The target is nicotinamide riboside kinase from Reichenbachiella.

Target sequence: MEKITKPTFKVVITGPECTGKSTLSRQLSEYFEQPWLPEYARTYLTDLNRRYKDDDLLEIAKGQINNEDEVLSNGASLAFFDTSIEVIKVWSEWKYKKCDPYILDHYNTRTADLYLLLLPDMAWEADPLRENPHDRDIIFDIYKQELESRNKPFEIISGLGLLRTKRAIRIVENEIKKINQ

Starting nanobody, numbered sequentially along the chain: QVQLVESGGGSVQAGGSLRLSCAASGNIRSIQMYGWFRQGPGKEREGVASINYEDGKTYYTDSVKGRFTISQDNAKNTIYLQMNSLKPEDTAMYFCAGALRDFGAHLSPAAYDYWGRGTQVTVSS

Predicted complex (target, then binder):
């Protein structure tokens, strides 16, 4: 009798630069003893000997998808991704005012089970008037709107250090419990 | 890996000038944007000036327009901030930053990947 494996619960960590996405992804991986995937764009661009062009975004998207699929094919119950296709779609539209059909197709067909959207290091606690959208980071707002417009399940993560990591852990644990019901 | 090292900070009287330097090393060909940021006593870090390396376009916060100039010397891999007509409110720790990607938001700290340790600028009245 062949065993049926449960699909991987996918968590994407997203947000502006300098919010600790990679650090949190690694910490979640360590806590749950489950795989994490670094952002491919960062490796690709760091190794590039020239300035990137729009064709490089296509290559980045292909590499990201291949790496995600490799992680998912390994049968883990949970996996953490430092960004995903959504960032590449936003990046392409913002910088080049267009987006390759490959990127759009995967943006429209792929999704995570949970997105963790990180606030900048100037978190809500540093702004006592959180109803003032003029004080928000534009990049954070772009990502938030992208998740909202596609009805993707997300939670905003604020705070610093260990408290932020503990909050992220609790959110992931609660979402896994929901799936098991 | 990219390293950014600031220098040129110091103390100056109001109305004076300073030039900050940011020496970039490592895989700097991956950097599309450089920026100068500052954090004053009891204040949040704010963007001061930035430059897109590809097209040379510059961006400034309103409070420094006409007084500060960002520039680059590609031969030395160095980014400069020329600060003229300095005021006491310009007193801050000044940071150099680099970004792999130009998402817009040129004066937002959240748009930048690499950071220097900063150099102190103090303007006395």
């Amino acid at each position: 009798m062949e065993k049926i494996t449960k699909p991987t619960f996918k968590v994407v960590i997203t947000g502006p630069e300098c919010t600790g996405k990679s650090t949190l992804s690694r910490q979640l991986s360590e806590y749950f003893e489950q795989p994490w995937l670094p952002e491919y764009a960062r490796t690709y661009l760091t190794d590039l000997n020239r300035r990137y062009k729009d064709d490089d975004l296509l290559e980045i998207a292909k590499g990201q998808i291949n790496n995600e699929d490799e992680v998912l094919s390994n049968g883990a119950s949970l996996a953490f991704f430092d960004t995903s296709i959504e960032v590449i779609k936003v990046w392409s539209e913002w910088k080049y005012k267009k987006c390759d059909p490959y990127i759009l197709d995967h943006y429209n067909t792929r999704t995570a089970d949970l997105y963790l959207l990180l606030l900048p290091d100037m978190a809500w606690e540093a702004d006592p008037l959180r109803e003032n959208p003029h004080d928000r980071d534009i990049i954070f707002d772009i990502y938030k709107q992208e998740l909202e417009s596609r009805n993707k399940p997300f939670e905003i993560i604020s705070g610093l250090g260990l408290l932020r990591t503990k909050r992220a852990i609790r959110i992931v644990e609660n979402e896994i419990k929901k799936i098991n019901q | 890996q990219v390293q950014l090292v600031e220098s040129g900070g110091g103390s100056v009287q109001a109305g004076g000038s300073l030039r900050l330097s940011c020496a970039a090393s490592g895989n700097i060909r991956s950097i599309q944007m450089y920026g100068w940021f500052r954090q004053g006593p009891g204040k949040e870090r704010e963007g001061v000036a930035s430059i897109n390396y590809e097209d040379g376009k510059t961006y400034y916060t309103d409070s420094v327009k006409g007084r500060f100039t960002i520039s680059q010397d590609n031969a030395k891999n160095t980014i400069y901030l020329q600060m003229n007509s300095l005021k006491p409110e310009d007193t801050a720790m000044y940071f150099c930053a680099g970004a792999l990607r130009d998402f817009g938001a040129h004066l937002s700290p959240a748009a930048y990947d690499y950071w220097g340790r900063g150099t102190q600028v103090t303007v006395s009245s």

Every structure and binding effect described here, however believable, is computed rather than measured.

Trial 1. What does F103Y/A110N, in the binder's CDR3, do?

Result: It scores below the starting design, with no reliable pose. Originally, binder Phe103 lies against target Trp91, Trp94 and Ile139, and binder Ala110 makes a backbone hydrogen bond with target Glu17. An added hydroxyl may suit that hydrophobic patch poorly, but either substitution could be responsible.

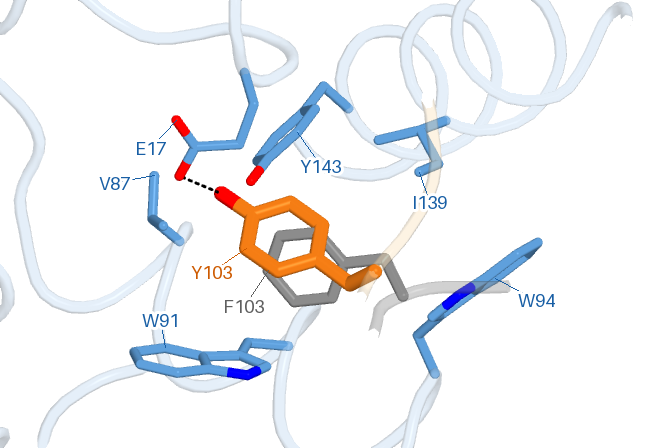
F103Y near target Trp91, Trp94 and Ile139, with the old side chain gray, the new one orange and target residues blue. These views use one predicted model apiece and draw its polar contacts as dashes; the text counts only contacts that most of the models share.

Trial 2. How do two lysines in CDR3, D102K/Y112K, fare?

Result: The modelled interface deteriorates, and the binder's placement becomes uncertain. Binder Asp102 originally grazes target Tyr52, Trp94 and Lys95, while binder Tyr112 brushes Glu17 and Cys18. A positive charge at 102 might repel the target's Lys95.

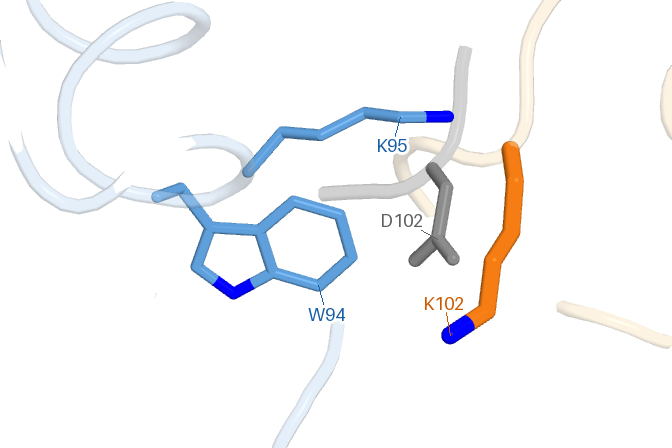
D102K beside target Trp94 and Lys95.

Trial 3. What about S30L/F103E, spanning CDR1 and CDR3?

Result: The pair is predicted to weaken binding, and no dependable pose emerges. Binder Ser30 only skims target Leu45 beforehand. The likelier cost is exchanging Phe103's ring for a carboxylate, which is expensive to bury among hydrophobic residues.

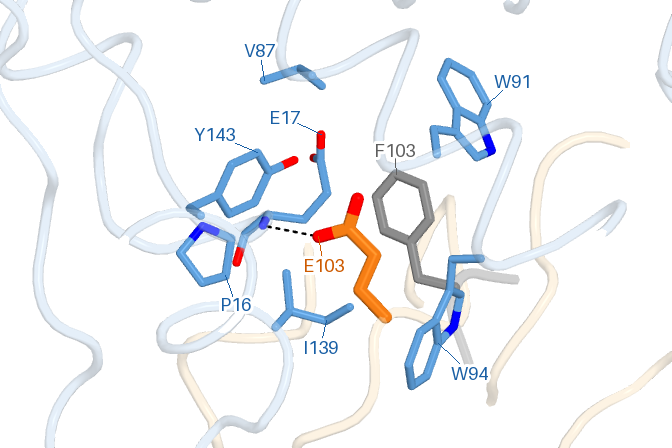
F103E near target Trp91, Trp94 and Ile139.

Trial 4. What happens with aromatics at those positions, S30F/F103W?

Result: This scores below the running best, without a trustworthy pose. Tryptophan may be too large for Phe103's place against the target helices, or phenylalanine too bulky for Ser30's.

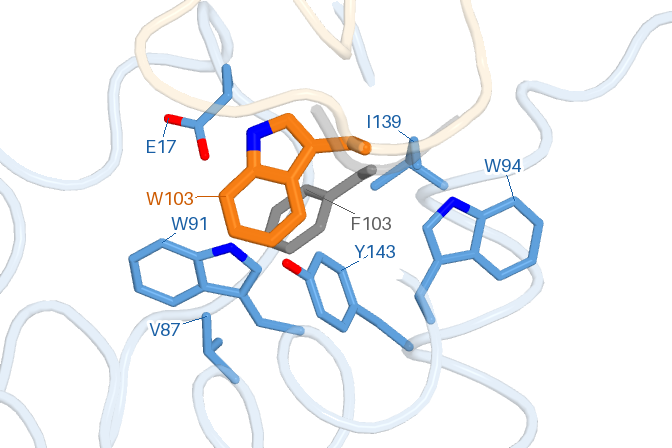
F103W laid onto the earlier design's pose, with target Trp91, Trp94 and Ile139.

Trial 5. What follows from R101F/Y114K in CDR3?

Result: The modelled interface deteriorates, leaving the docking unresolved. Binder Arg101 originally forms salt bridges with target Glu17 and Glu39 and rests on Leu45 and Trp91, despite the like charge of nearby Arg42. Phenylalanine cannot replace those bridges, which probably matters more than binder Tyr114's faint contact with target Thr46.

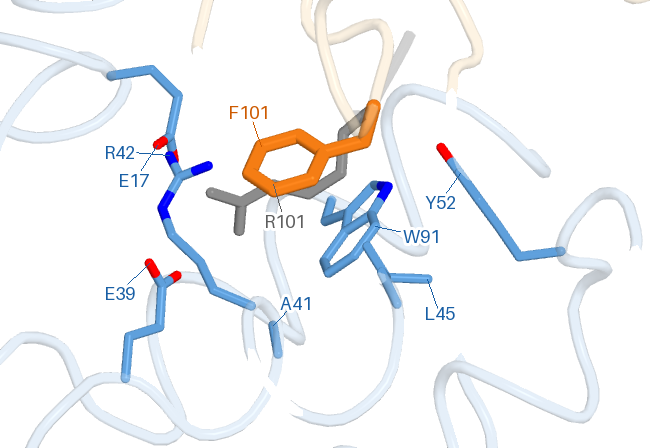
R101F among target Glu17, Glu39, Arg42 and Trp91.

Trial 6. How does R29K/A110S, in CDR1 and CDR3, compare?

Result: It scores above the starting design and becomes the running best. Binder Lys29 rests on target Asn49, as arginine did. Binder Ser110 keeps the backbone bond with target Glu17 and adds packing against Pro16. A small polar side chain seems to fit this loop, though neither substitution is tested alone.

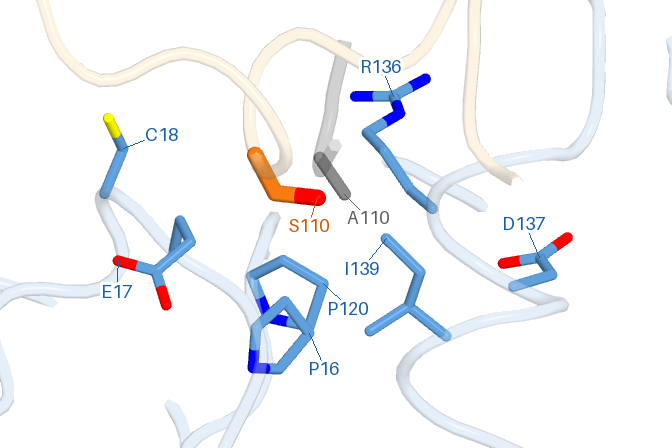
A110S beside target Pro16, Glu17 and Cys18.

Trial 7. What does K29H do in CDR1?

Result: It is predicted to weaken binding. Binder His29 retains the contact with target Asn49 and adds a backbone hydrogen bond to Arg51. Binder Asn27 also gains packing on target Thr46, and binder Tyr53 a hydrogen bond to Arg51. These gains do not explain the decline.

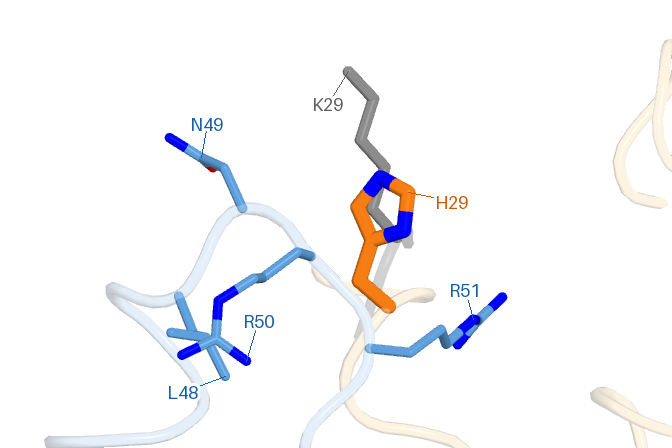
K29H beside target Asn49 and Arg51.

Trial 8. What is the effect of A105K in CDR3?

Result: The variant scores below the running best. Binder Ala105 sits against target Ile139, whereas lysine only grazes Pro16, Glu17, Pro120 and Leu129. The long, charged chain apparently cannot reproduce the methyl group's close fit.

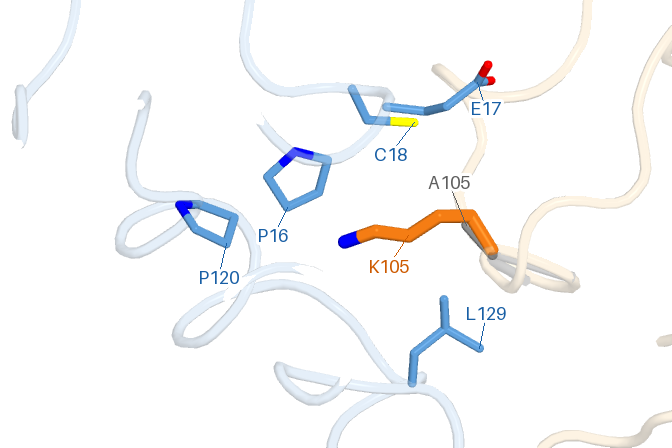
A105K with target Pro16, Glu17, Pro120 and Leu129, the old binder laid onto the new pose.

Trial 9. How do aspartates in CDR1 and CDR2, K29D/E54D, perform?

Result: The modelled interface deteriorates. Binder position 29 trades target Asn49 for packing on Arg50 and a backbone bond to Arg51. Binder position 54 goes from packing on Arg51 to a salt bridge with it. These contacts look favorable, so the cause is unclear, though both this trial and K29H remove Lys29.

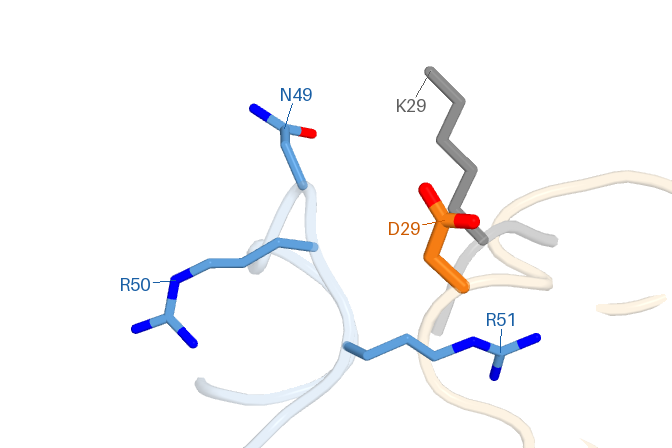
K29D beside target Asn49, Arg50 and Arg51.

Trial 10. What comes of adding a methyl group to CDR3 with G104A?

Result: It is predicted to strengthen binding and is carried forward. Binder Gly104 brushes target Trp94 and Asp135, while alanine brushes Ile139. The pose shifts, and binder Ser30 gains a hydrogen bond to the backbone of target Leu48. Alanine may help by restricting the loop's flexibility, since its own contact is light.

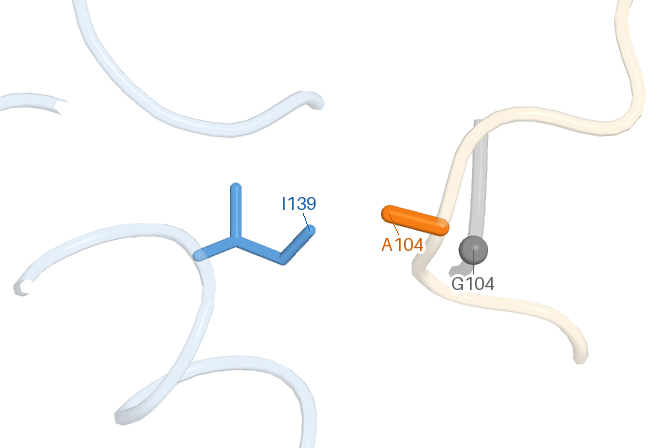
G104A near target Ile139, the old binder laid onto the new pose.

Trial 11. What does S30G do in CDR1?

Result: It scores about level with the running best and is not kept. The pose shifts, and binder Gly30 loses serine's bond to target Leu48, only skimming Asn49, Arg50 and Arg51. That bond therefore appears dispensable.

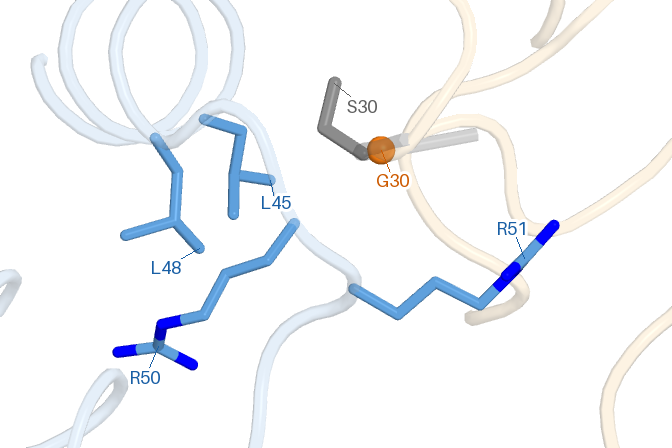
S30G near target Leu48, Arg50 and Arg51.

Trial 12. And S110D in CDR3?

Result: Predicted binding is essentially unchanged, so serine stays. In the current pose, binder Ser110 lies against target Cys18 and hydrogen-bonds to its backbone. Aspartate keeps only the packing, suggesting that this bond is not decisive either.

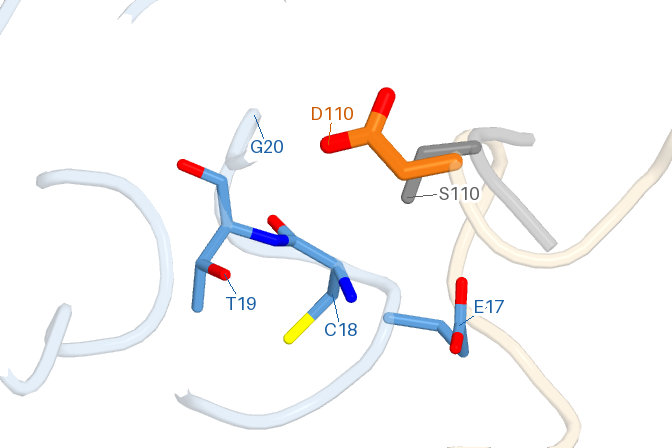
S110D beside target Glu17, Cys18 and Thr19.

Trial 13. What does Y59R/D113E, beside CDR2's tip and in CDR3, bring?

Result: The modelled interface improves, giving a new running best. Binder Tyr59 has no stable target contact, but arginine forms a salt bridge with target Asp135. Binder Glu113 preserves aspartate's bridge to target Arg42 and, being longer, also packs against it. Binder Arg101 loses contact with target Leu45. Either substitution, or both, could supply the gain.

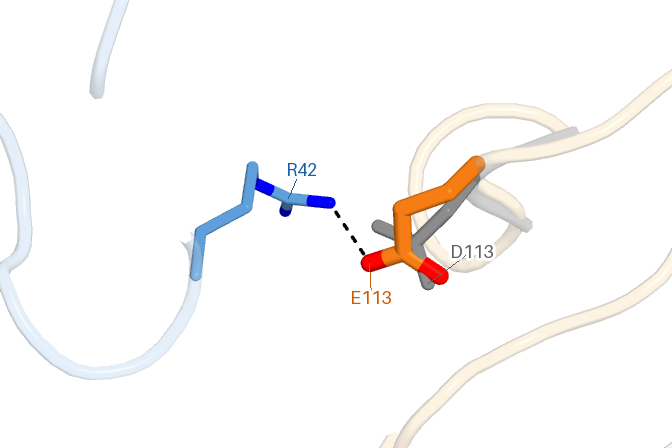
D113E beside target Arg42.

Trial 14. How does F103M/A105G in CDR3 turn out?

Result: It scores below the running best. Binder Phe103 by now contacts target Val90, Trp91, Trp94, Ile139 and Tyr143, whereas methionine keeps only the tryptophans. Binder Gly105 gives up alanine's packing on target Cys18 and Arg136 and merely grazes Ile139. As the pose shifts, binder Arg101 regains Leu45, but Ser110 loses its bonds to the target's Glu17 and Cys18 backbone. Poorer packing is a plausible cause.

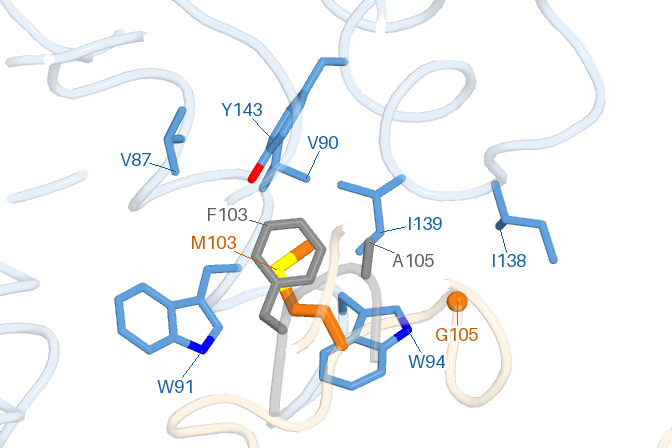
F103M/A105G with target Val90, Trp91, Trp94, Ile139 and Tyr143.

Trial 15. What about H106Y in CDR3?

Result: Binding is predicted to weaken. Binder His106 lightly touches target Asp135, and tyrosine brushes both Asp135 and Trp94. Binder Arg101 regains target Leu45. Such modest changes offer no clear explanation.

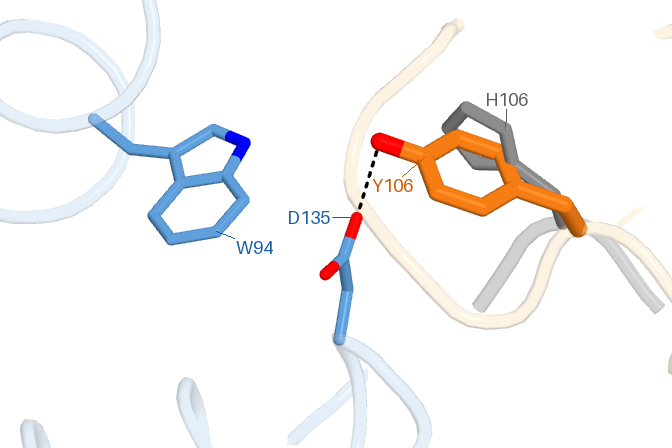
H106Y near target Trp94 and Asp135.

Trial 16. What does E54D/F103M, in CDR2 and CDR3, produce?

Result: The modelled interface deteriorates. Binder position 54, now bridging to target Lys95, keeps that salt bridge as aspartate. Binder Met103 covers most of phenylalanine's patch but misses target Tyr143. Binder Arg101 regains Leu45, while Ser110 loses its bond to target Glu17. Methionine may fill the site less well than a flat ring, although E54D could also contribute.

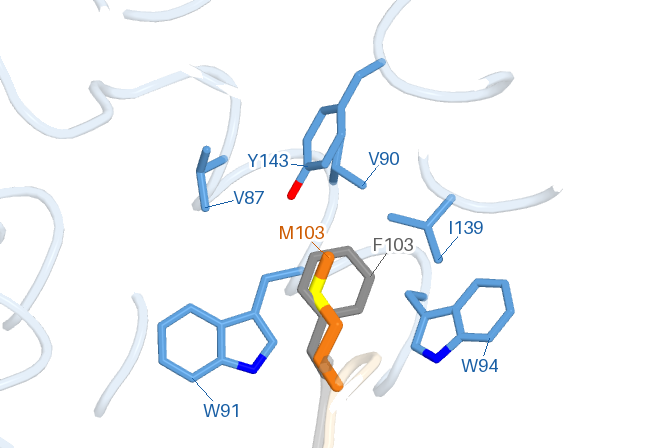
F103M among target Val90, Trp91, Trp94, Ile139 and Tyr143.

The best design overall comes from trial 13 and carries R29K/Y59R/G104A/A110S/D113E. It scores far above the starting design, with moderate confidence in its predicted interface.

Final sequence: QVQLVESGGGSVQAGGSLRLSCAASGNIKSIQMYGWFRQGPGKEREGVASINYEDGKTRYTDSVKGRFTISQDNAKNTIYLQMNSLKPEDTAMYFCAGALRDFAAHLSPSAYEYWGRGTQVTVSS

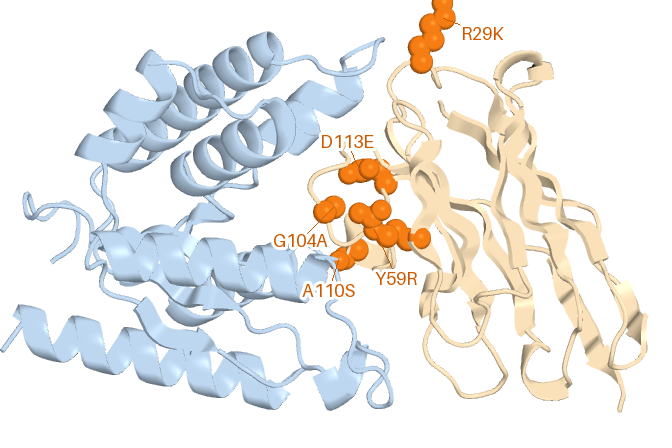
The final complex, with the target pale blue, the binder pale orange and side chains that differ from the start as orange spheres.

The predictions favor a CDR3 that combines hydrophobic packing with matched charges. Binder Phe103 covers the target's helical patch of Val90, Trp91, Trp94, Ile139 and Tyr143, while binder Arg101 pairs with target Glu17 and Glu39. Every variant replacing either scores lower, though always alongside another substitution. Around them, the favored design sets binder Glu54 and Asp102 against target Lys95, binder Glu113 against target Arg42, and binder Arg59 against target Asp135.

Near the target's Glu17 and Cys18 loop, the predictions favor compact side chains: alanine at binder positions 104 and 105, and serine or aspartate at 110. Beside the target loop from Leu48 to Tyr52, they favor lysine at binder position 29, while position 30 tolerates serine or glycine. They argue against histidine at 29, lysine at 105 and tyrosine at 106, and less directly against bulk at 30 or a positive charge at 102. Extra contacts alone do not ensure stronger predicted binding.